# Tuning a minibinder against 3 beta-hydroxysteroid dehydrogenase

The target was 3 beta-hydroxysteroid dehydrogenase/Delta 5→4-isomerase from Mycolicibacterium chubuense.

Target sequence: MGDASLTTELGRVLVTGGSGFVGANLVTTLLDRGLEVRSFDRAPSPLSAHPRLETVEGDITDPEVVARAVAGIDTVIHTAAIIDLMGGASVTEEYRRRSFAVNVTGTENLVRAAQAAGVQRFVYTASNRFSNKDGLLAALGRGTTRRRGPSAPAS

Starting binder: MGMEMEFIFKDETENKIIEIDIILRPDGEVTFILRITPKDDDDDDDIEIDITARVSPETRKEILKEVLKLMNYPYEYIPSPVLRILRILRRSEQ

Modelled complex:
Amino acid sequence: MGDASLTTELGRVLVTGGSGFVGANLVTTLLDRGLEVRSFDRAPSPLSAHPRLETVEGDITDPEVVARAVAGIDTVIHTAAIIDLMGGASVTEEYRRRSFAVNVTGTENLVRAAQAAGVQRFVYTASNRFSNKDGLLAALGRGTTRRRGPSAPAS
Amino acid sequence: MGMEMEFIFKDETENKIIEIDIILRPDGEVTFILRITPKDDDDDDDIEIDITARVSPETRKEILKEVLKLMNYPYEYIPSPVLRILRILRRSEQ
Repeated sequence: MGDASLTTELGRVLVTGGSGFVGANLVTTLLDRGLEVRSFDRAPSPLSAHPRLETVEGDITDPEVVARAVAGIDTVIHTAAIIDLMGGASVTEEYRRRSFAVNVTGTENLVRAAQAAGVQRFVYTASNRFSNKDGLLAALGRGTTRRRGPSAPAS
Repeated sequence: MGMEMEFIFKDETENKIIEIDIILRPDGEVTFILRITPKDDDDDDDIEIDITARVSPETRKEILKEVLKLMNYPYEYIPSPVLRILRILRRSEQ
């Protein structure tokens, strides 16, 4: 279903972590809603080609790639990479710790790059158990996003 | 003209759901929402904190630093950065 309200609210969307389980499902959902989406991840995208999908492969710690990824973007949706530690074989605790630290530094770089590029809205979302694309989409704007806070009516 | 930032954390423990939503608006308004919901339908112990305060640019940067630290915490209970953000916002509310 195309959602003209969601397209107006979000504009062109960058999804980081877009090759992961959460990110790929979000990208698919946004495309189904008619949005233009750029997917950014170190891993290749698992998604089929789509007229409104652009993929960028790169490391979030590389400023030149990040600058390209955020160029022309209105909304950044930054998903935590659940499987950056994925290798198929056992992963050492040191690798897991290093990957986690890189993700935090990468988020700082992404926020700075998005601010510099004139991005209007930055949304970070994470869940350590799972991410539900319907719940995530609801948080981002479908139907009930950002109701004014409970005290908003009087303010 | 700044960028609106929203940070959404959702975690689930053996007996409760923890939801944190922090919105930093360009005009200096910060909204912090913490919801802790028991998984049992017979709950008497829902916790909801919902604070909106206008803060200085310096305080906004301080809050952002604490928010980014949340990405480095295991979500077993309420992490230290959440408590610091609450203190900052309650001070600014007054």

All structures and binding effects described here were computed, not measured.

## The first strand and the helix

Round 1 changed the binder's glutamate 4 to lysine and phenylalanine 9 to arginine. Grafting these replacements onto the starting design improved its predicted grip. Lys4, in the first strand, kept its backbone hydrogen bonds to the target's Gln120 and Phe122, but traded a salt bridge with Arg121 for a like-charge encounter. Arg9 only grazed the target's Ala126, whereas phenylalanine had rested on Tyr124. Neither change explained the gain, which may have come from a shifted pose that paired binder Glu6 with target Arg142 and binder Ile8 with target Ala139. This became the best design so far.

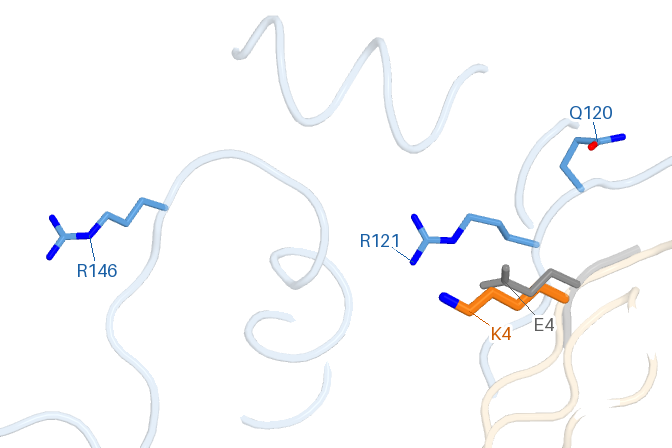
Glutamate 4 to lysine, with the old side chain gray, the new one orange, and the target's Gln120, Arg121 and Arg146 blue. The close-ups each come from a single predicted structure, whose polar contacts are dashed; the text goes by what most predictions agree on, which may be fewer bonds.

Round 2 changed glutamate 6 to valine and methionine 71 to glutamine. Against the target, this variant performed worse in the prediction than the best design so far. Val6 kept the backbone pairing but could not form the salt bridge to the target's Arg142. In the binder's helix, Met71 had lain against the target's Tyr124, Thr125 and Ala126, where polar glutamine made only glancing contact. Either loss could have mattered, and both replacements were dropped.

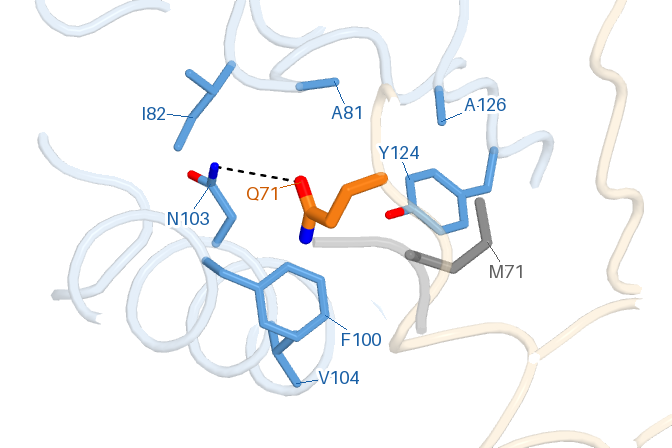
Methionine 71 to glutamine, near the target's Asn103, Val104, Tyr124 and Ala126.

Round 3 changed methionine 5 to isoleucine and leucine 68 to isoleucine. By the calculation, this variant may well bind more tightly than the best design so far. Ile68 kept leucine's contacts with the target's Thr107 and Glu108 and added Val104, suggesting that its earlier branch point suited this helical surface. Ile5 only brushed the target's Val111 and Phe122. As the pose shifted, binder Met3 reached target Val111, and binder Glu6 switched its salt bridge to target Arg121. Both replacements were carried forward in the new best design so far.

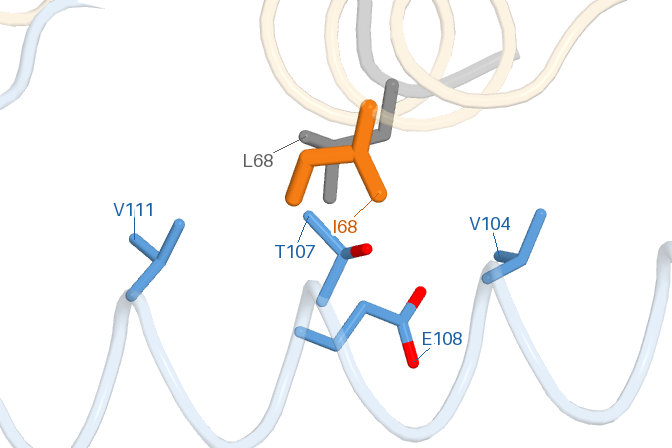
Leucine 68 to isoleucine, against the target's Val104, Thr107, Glu108 and Val111.

Round 4 changed arginine 9 to glutamate and isoleucine 68 back to leucine. This version was predicted to bind far less tightly than the best design so far. Glu9 had no lasting contact, whereas arginine had by now settled on the target's Ala126, and Leu68 lost the target's Val104. The binder adopted a different pose, and the pair was discarded.

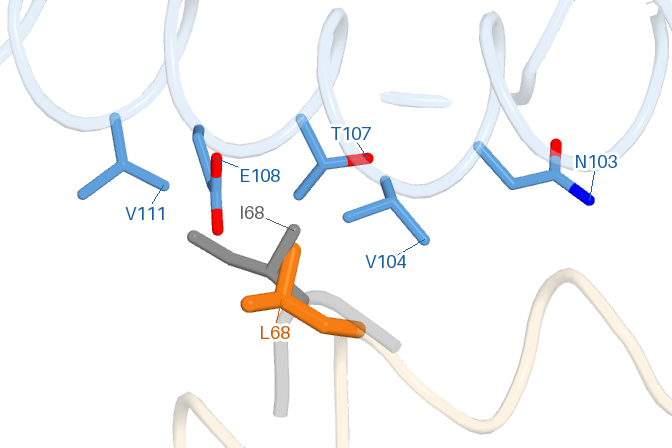
Isoleucine 68 to leucine, beside the target's Val104, Thr107 and Glu108.

## Along the target's strand

Round 5 changed lysine 4 to glutamine and lysine 10 to leucine. Adding these to the best design so far loosened its modelled grip. Gln4 removed the like charge near the target's Arg121 and hydrogen-bonded to the backbone of Gly143, while Leu10 left the target's Phe130 for Gly135 and Leu136. These looked like reasonable trades, but the pose shifted and binder Ile68 lost target Val104 and Thr107, which may have outweighed them.

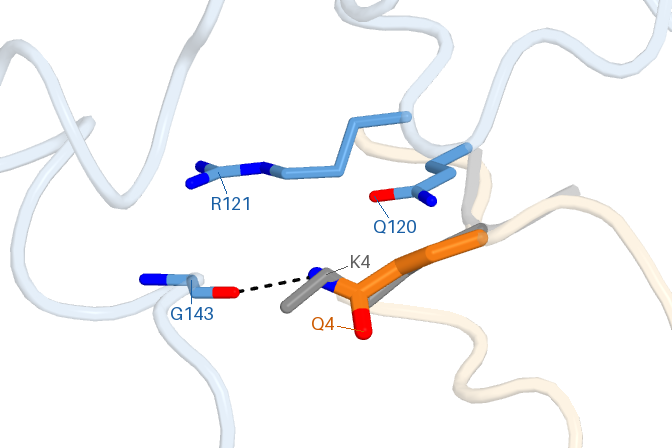
Lysine 4 to glutamine, with the target's Gln120, Arg121 and Gly143.

Round 6 changed methionine 3 to serine and isoleucine 8 to valine. Against the target, the variant was computed to perform far worse than the best design so far. Met3, in the loop before the strand, had covered the target's Val111, Ala114, Gln115, Val119, Arg121 and Phe122. Serine offered only a hydrogen bond to the Val119 backbone. Since Val8 preserved the strand pairing, uncovering that largely hydrophobic patch was the likelier cause.

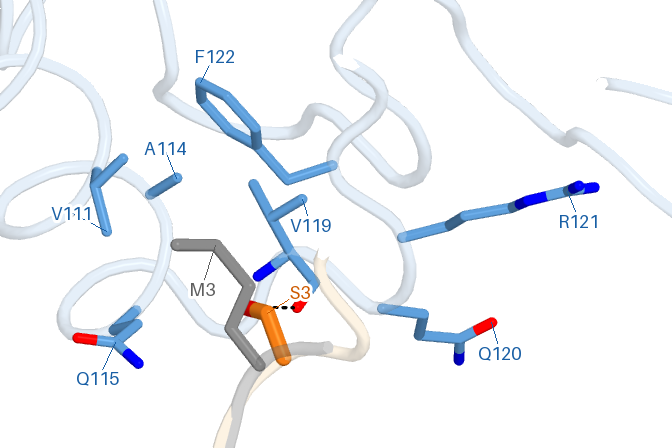
Methionine 3 to serine, among the target's Val111, Ala114, Gln115, Val119 and Phe122.

Round 7 changed lysine 4 to threonine and tyrosine 73 to phenylalanine. In the model, this variant may well bind less tightly than the best design so far. Thr4 kept the backbone bonds but no longer lay against the target's Arg121. Phe73, in the loop after the helix, met the target's Phe100 as tyrosine had. Lysine's long side chain may have been useful despite its charge, although the missing tyrosine hydroxyl could also have counted.

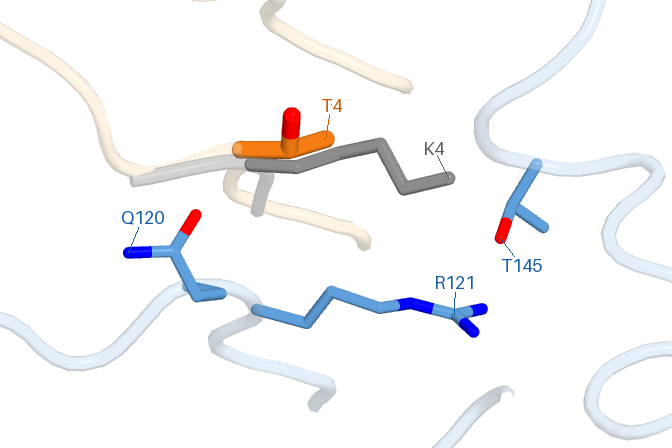
Lysine 4 to threonine, near the target's Gln120, Arg121 and Thr145.

Round 8 changed lysine 4 to serine and isoleucine 68 to lysine. The resulting binder was expected to hold the target far less tightly than the best design so far. Ser4 still touched the target's Arg121, but Lys68 gave up all steady contact with the target's Val104, Thr107 and Glu108. A flexible, charged side chain was probably a poor substitute for compact hydrophobic packing, even with a glutamate nearby.

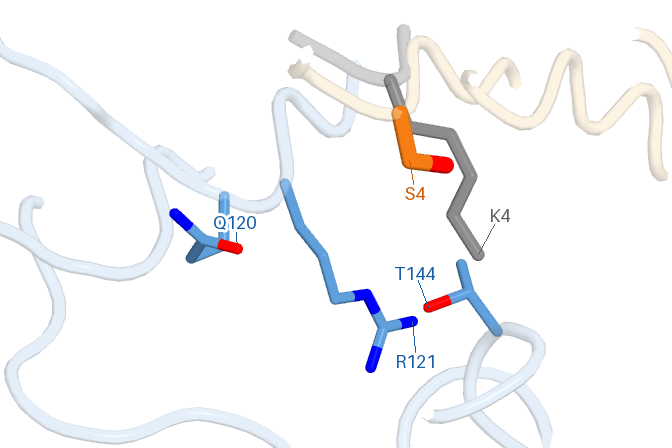
Lysine 4 to serine, beside the target's Gln120, Arg121 and Thr144.

Round 9 changed glutamate 6 to lysine and asparagine 72 to tyrosine. Grafting them onto the best design so far greatly weakened its predicted grip. The complex could not be modelled reliably, so the new contacts were unknown. Glu6 had paired with the target's Arg121, which lysine might repel. Asn72 had nestled among the target's Phe100, Asn103 and Val104 and hydrogen-bonded to Thr107, a site that tyrosine might crowd.

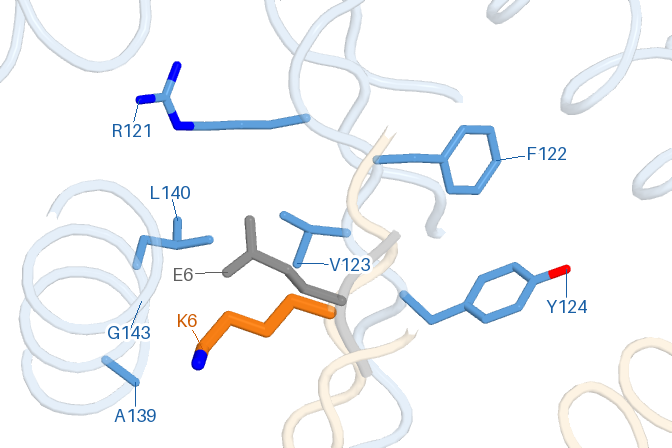
Glutamate 6 to lysine, with the target's Arg121, Phe122, Val123 and Tyr124.

## Around the target's Phe100 and Tyr124

Round 10 changed phenylalanine 7 to isoleucine and lysine 69 to valine. This variant performed worse against the modelled target than the best design so far. Val69, in the helix, still met the target's Phe100, but Ile7 merely skimmed the target's Tyr124, suggesting that an aromatic ring was the better partner. Binder Asp11 also lost its hold on target Asn128.

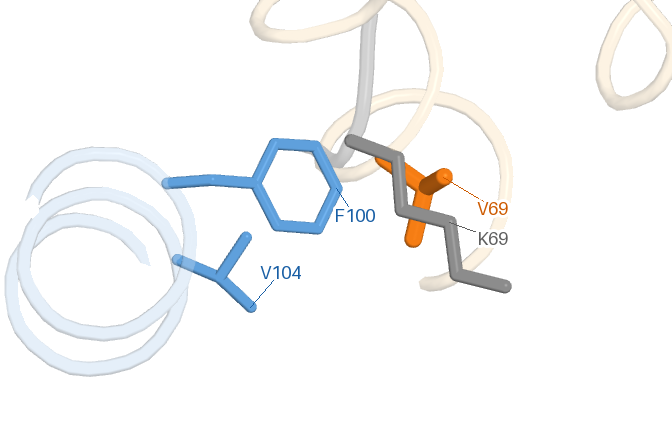
Lysine 69 to valine, next to the target's Phe100 and Val104.

Round 11 changed methionine 71 to isoleucine and tyrosine 75 to proline. Judged by the prediction, the variant may well bind far less tightly than the best design so far. Ile71 kept the target's Tyr124 but exchanged Phe122 for Ala80, Asn103 and Val104. Pro75 could not reproduce tyrosine's hydrogen bond to the target's Asn128 and hardly reached it. Proline's rigidity may also have disturbed the binder's loop.

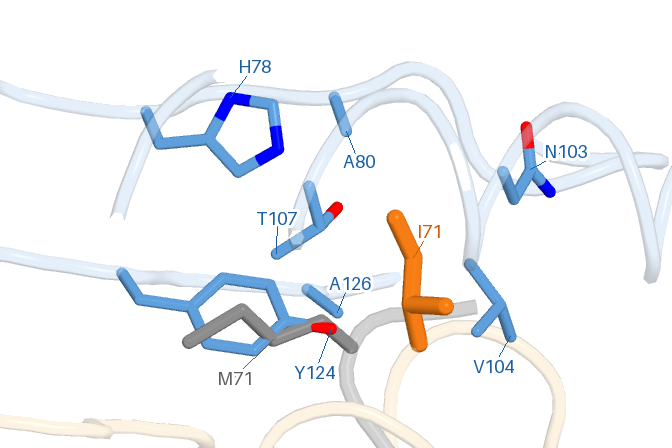
Methionine 71 to isoleucine, among the target's Ala80, Asn103, Val104 and Tyr124.

Round 12 changed lysine 69 to leucine and tyrosine 75 to phenylalanine. This binder was computed to attach less tightly than the best design so far. Leu69 added the target's Val104 to its Phe100 contact. Phe75, lacking a hydroxyl, left the target's Asn128 for Ala126, and binder Asp11 lost Asn128 too. The extra hydrophobic contact apparently did not repay the lost polar ones.

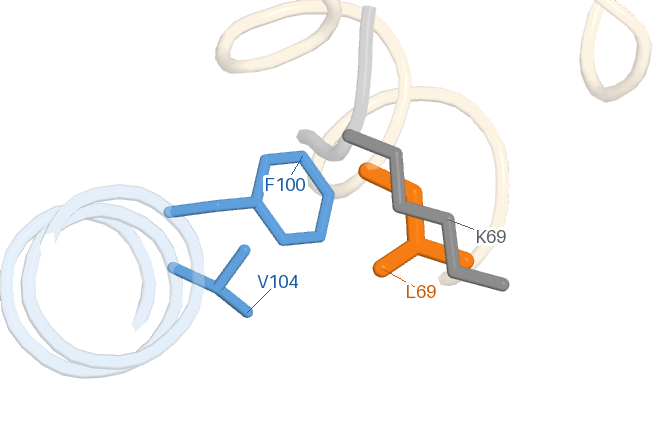
Lysine 69 to leucine, facing the target's Phe100 and Val104.

Round 13 changed arginine 9 to lysine and isoleucine 68 to leucine. Introducing these into the best design so far sharply loosened its predicted grip. Lys9 kept the charge but scarcely reached the target's Ala126. Leu68 gained the target's Tyr124 but again missed Val104, and binder Asn72 lost its bond to target Thr107. As in round 4, the effects of positions 9 and 68 could not be separated.

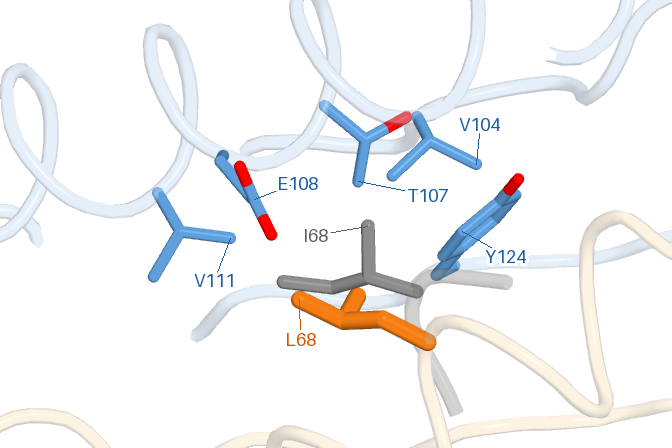
Isoleucine 68 to leucine, with the target's Val104, Thr107, Glu108 and Tyr124.

Round 14 changed isoleucine 5 to tyrosine and phenylalanine 7 to asparagine. Against the target, predicted performance fell far below that of the best design so far. Tyr5 lay against the target's Val111 and Phe122 and hydrogen-bonded to Gln115, but binder Met3 lost Val111. Small, polar Asn7 made little contact with the target's Tyr124, consistent with a preference for a ring at this position.

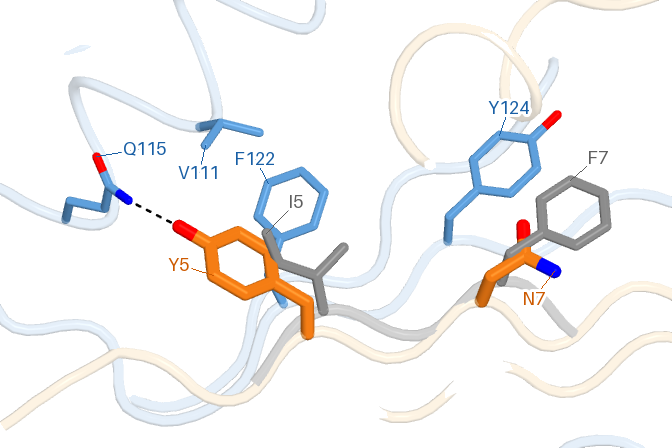
Isoleucine 5 to tyrosine and phenylalanine 7 to asparagine, near the target's Val111, Gln115, Phe122 and Tyr124.

Round 15 changed asparagine 72 to glutamate and tyrosine 73 to tryptophan. As modelled, this variant may well bind much less tightly than the best design so far. Glu72 hydrogen-bonded to the target's Asn103 and Tyr124 instead of Thr107, while Trp73 stayed on the target's Phe100. The added bulk and charge may have forced the pose shift that separated binder Met71 from target Phe122 and binder Asp11 from target Asn128.

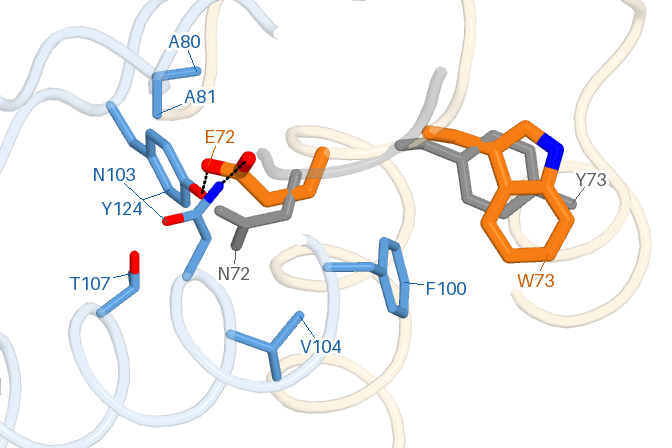
Asparagine 72 to glutamate and tyrosine 73 to tryptophan, around the target's Phe100, Asn103, Thr107 and Tyr124.

## The second strand and its neighbours

Round 16 changed aspartate 21 to tyrosine and methionine 71 to tyrosine. Binding was predicted to be far weaker than for the best design so far. Tyr21 gave the second strand a new contact and hydrogen bond with the target's Arg142. Tyr71 reached the target's His78 and Ala80 but left Phe122. The pose shifted, and binder Lys69 lost target Phe100, so the new contacts may have come at the expense of the overall fit.

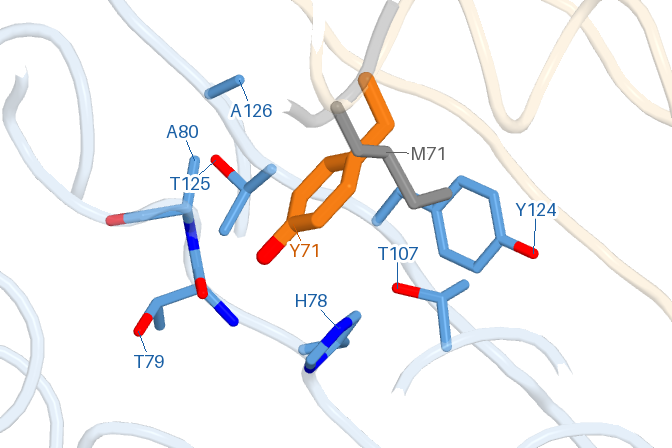
Methionine 71 to tyrosine, among the target's His78, Ala80, Tyr124, Thr125 and Ala126.

Round 17 changed glutamate 6 to serine and isoleucine 23 to leucine. Grafting this pair onto the best design so far greatly reduced its computed grip. Neither residue at position 23, in the second strand, touched the target consistently. Ser6 kept its backbone bonds but lost the salt bridge to the target's Arg121 and the contact with Val123, making it the likelier cause.

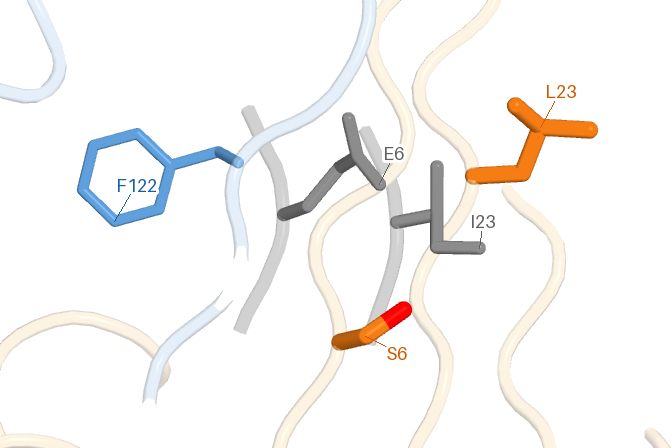
Glutamate 6 to serine and isoleucine 23 to leucine, near the target's Phe122, with the old binder laid onto the new pose.

## What the target asks of a binder

The best design overall came from round 3 and carried Lys4, Ile5, Arg9 and Ile68. It was predicted to bind far better than the starting design, with a confidently modelled interface.

Final binder: MGMKIEFIRKDETENKIIEIDIILRPDGEVTFILRITPKDDDDDDDIEIDITARVSPETRKEILKEVIKLMNYPYEYIPSPVLRILRILRRSEQ

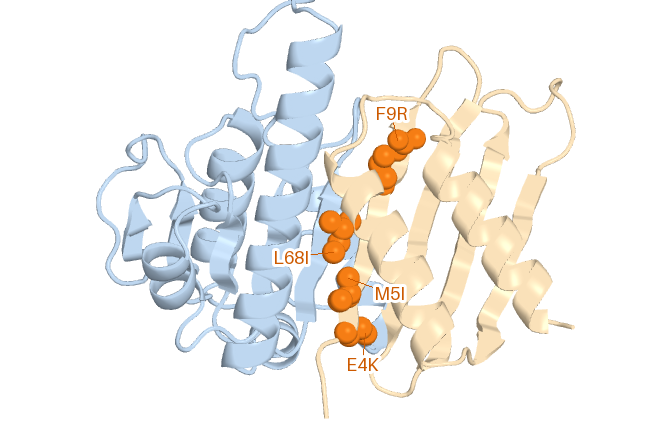
The whole final complex, with the target pale blue, the binder pale orange, and side chains that differ from the start as orange spheres.

Because replacements came in pairs, the preferences at single positions remained inferences. The predictions favored a binder strand whose backbone at positions 4, 6 and 8 paired with the target from Gln120 to Thr125. They favored a long hydrophobic Met3 on the target patch around Val111, acidic Glu6 opposite the target's Arg121, and aromatic Phe7 on the target's Tyr124. Lys4 and Arg9 fared best, though their contacts did not fully explain why.

In the binder's helix, the predictions favored branched Ile68 on the target's Val104, Thr107 and Glu108, flexible Met71 across its Phe122 and Tyr124, and small, neutral Asn72 bonding to its Thr107. Binder Lys69 and Tyr73 covered the target's Phe100, while binder Asp11 and Tyr75 held its Asn128.

They disfavored removing the acid at binder position 6, the ring at 7 or the hydroxyl at 75, placing polar residues at 3 or 68, and enlarging 71 or 72. New contacts did not make up for disturbing these anchors.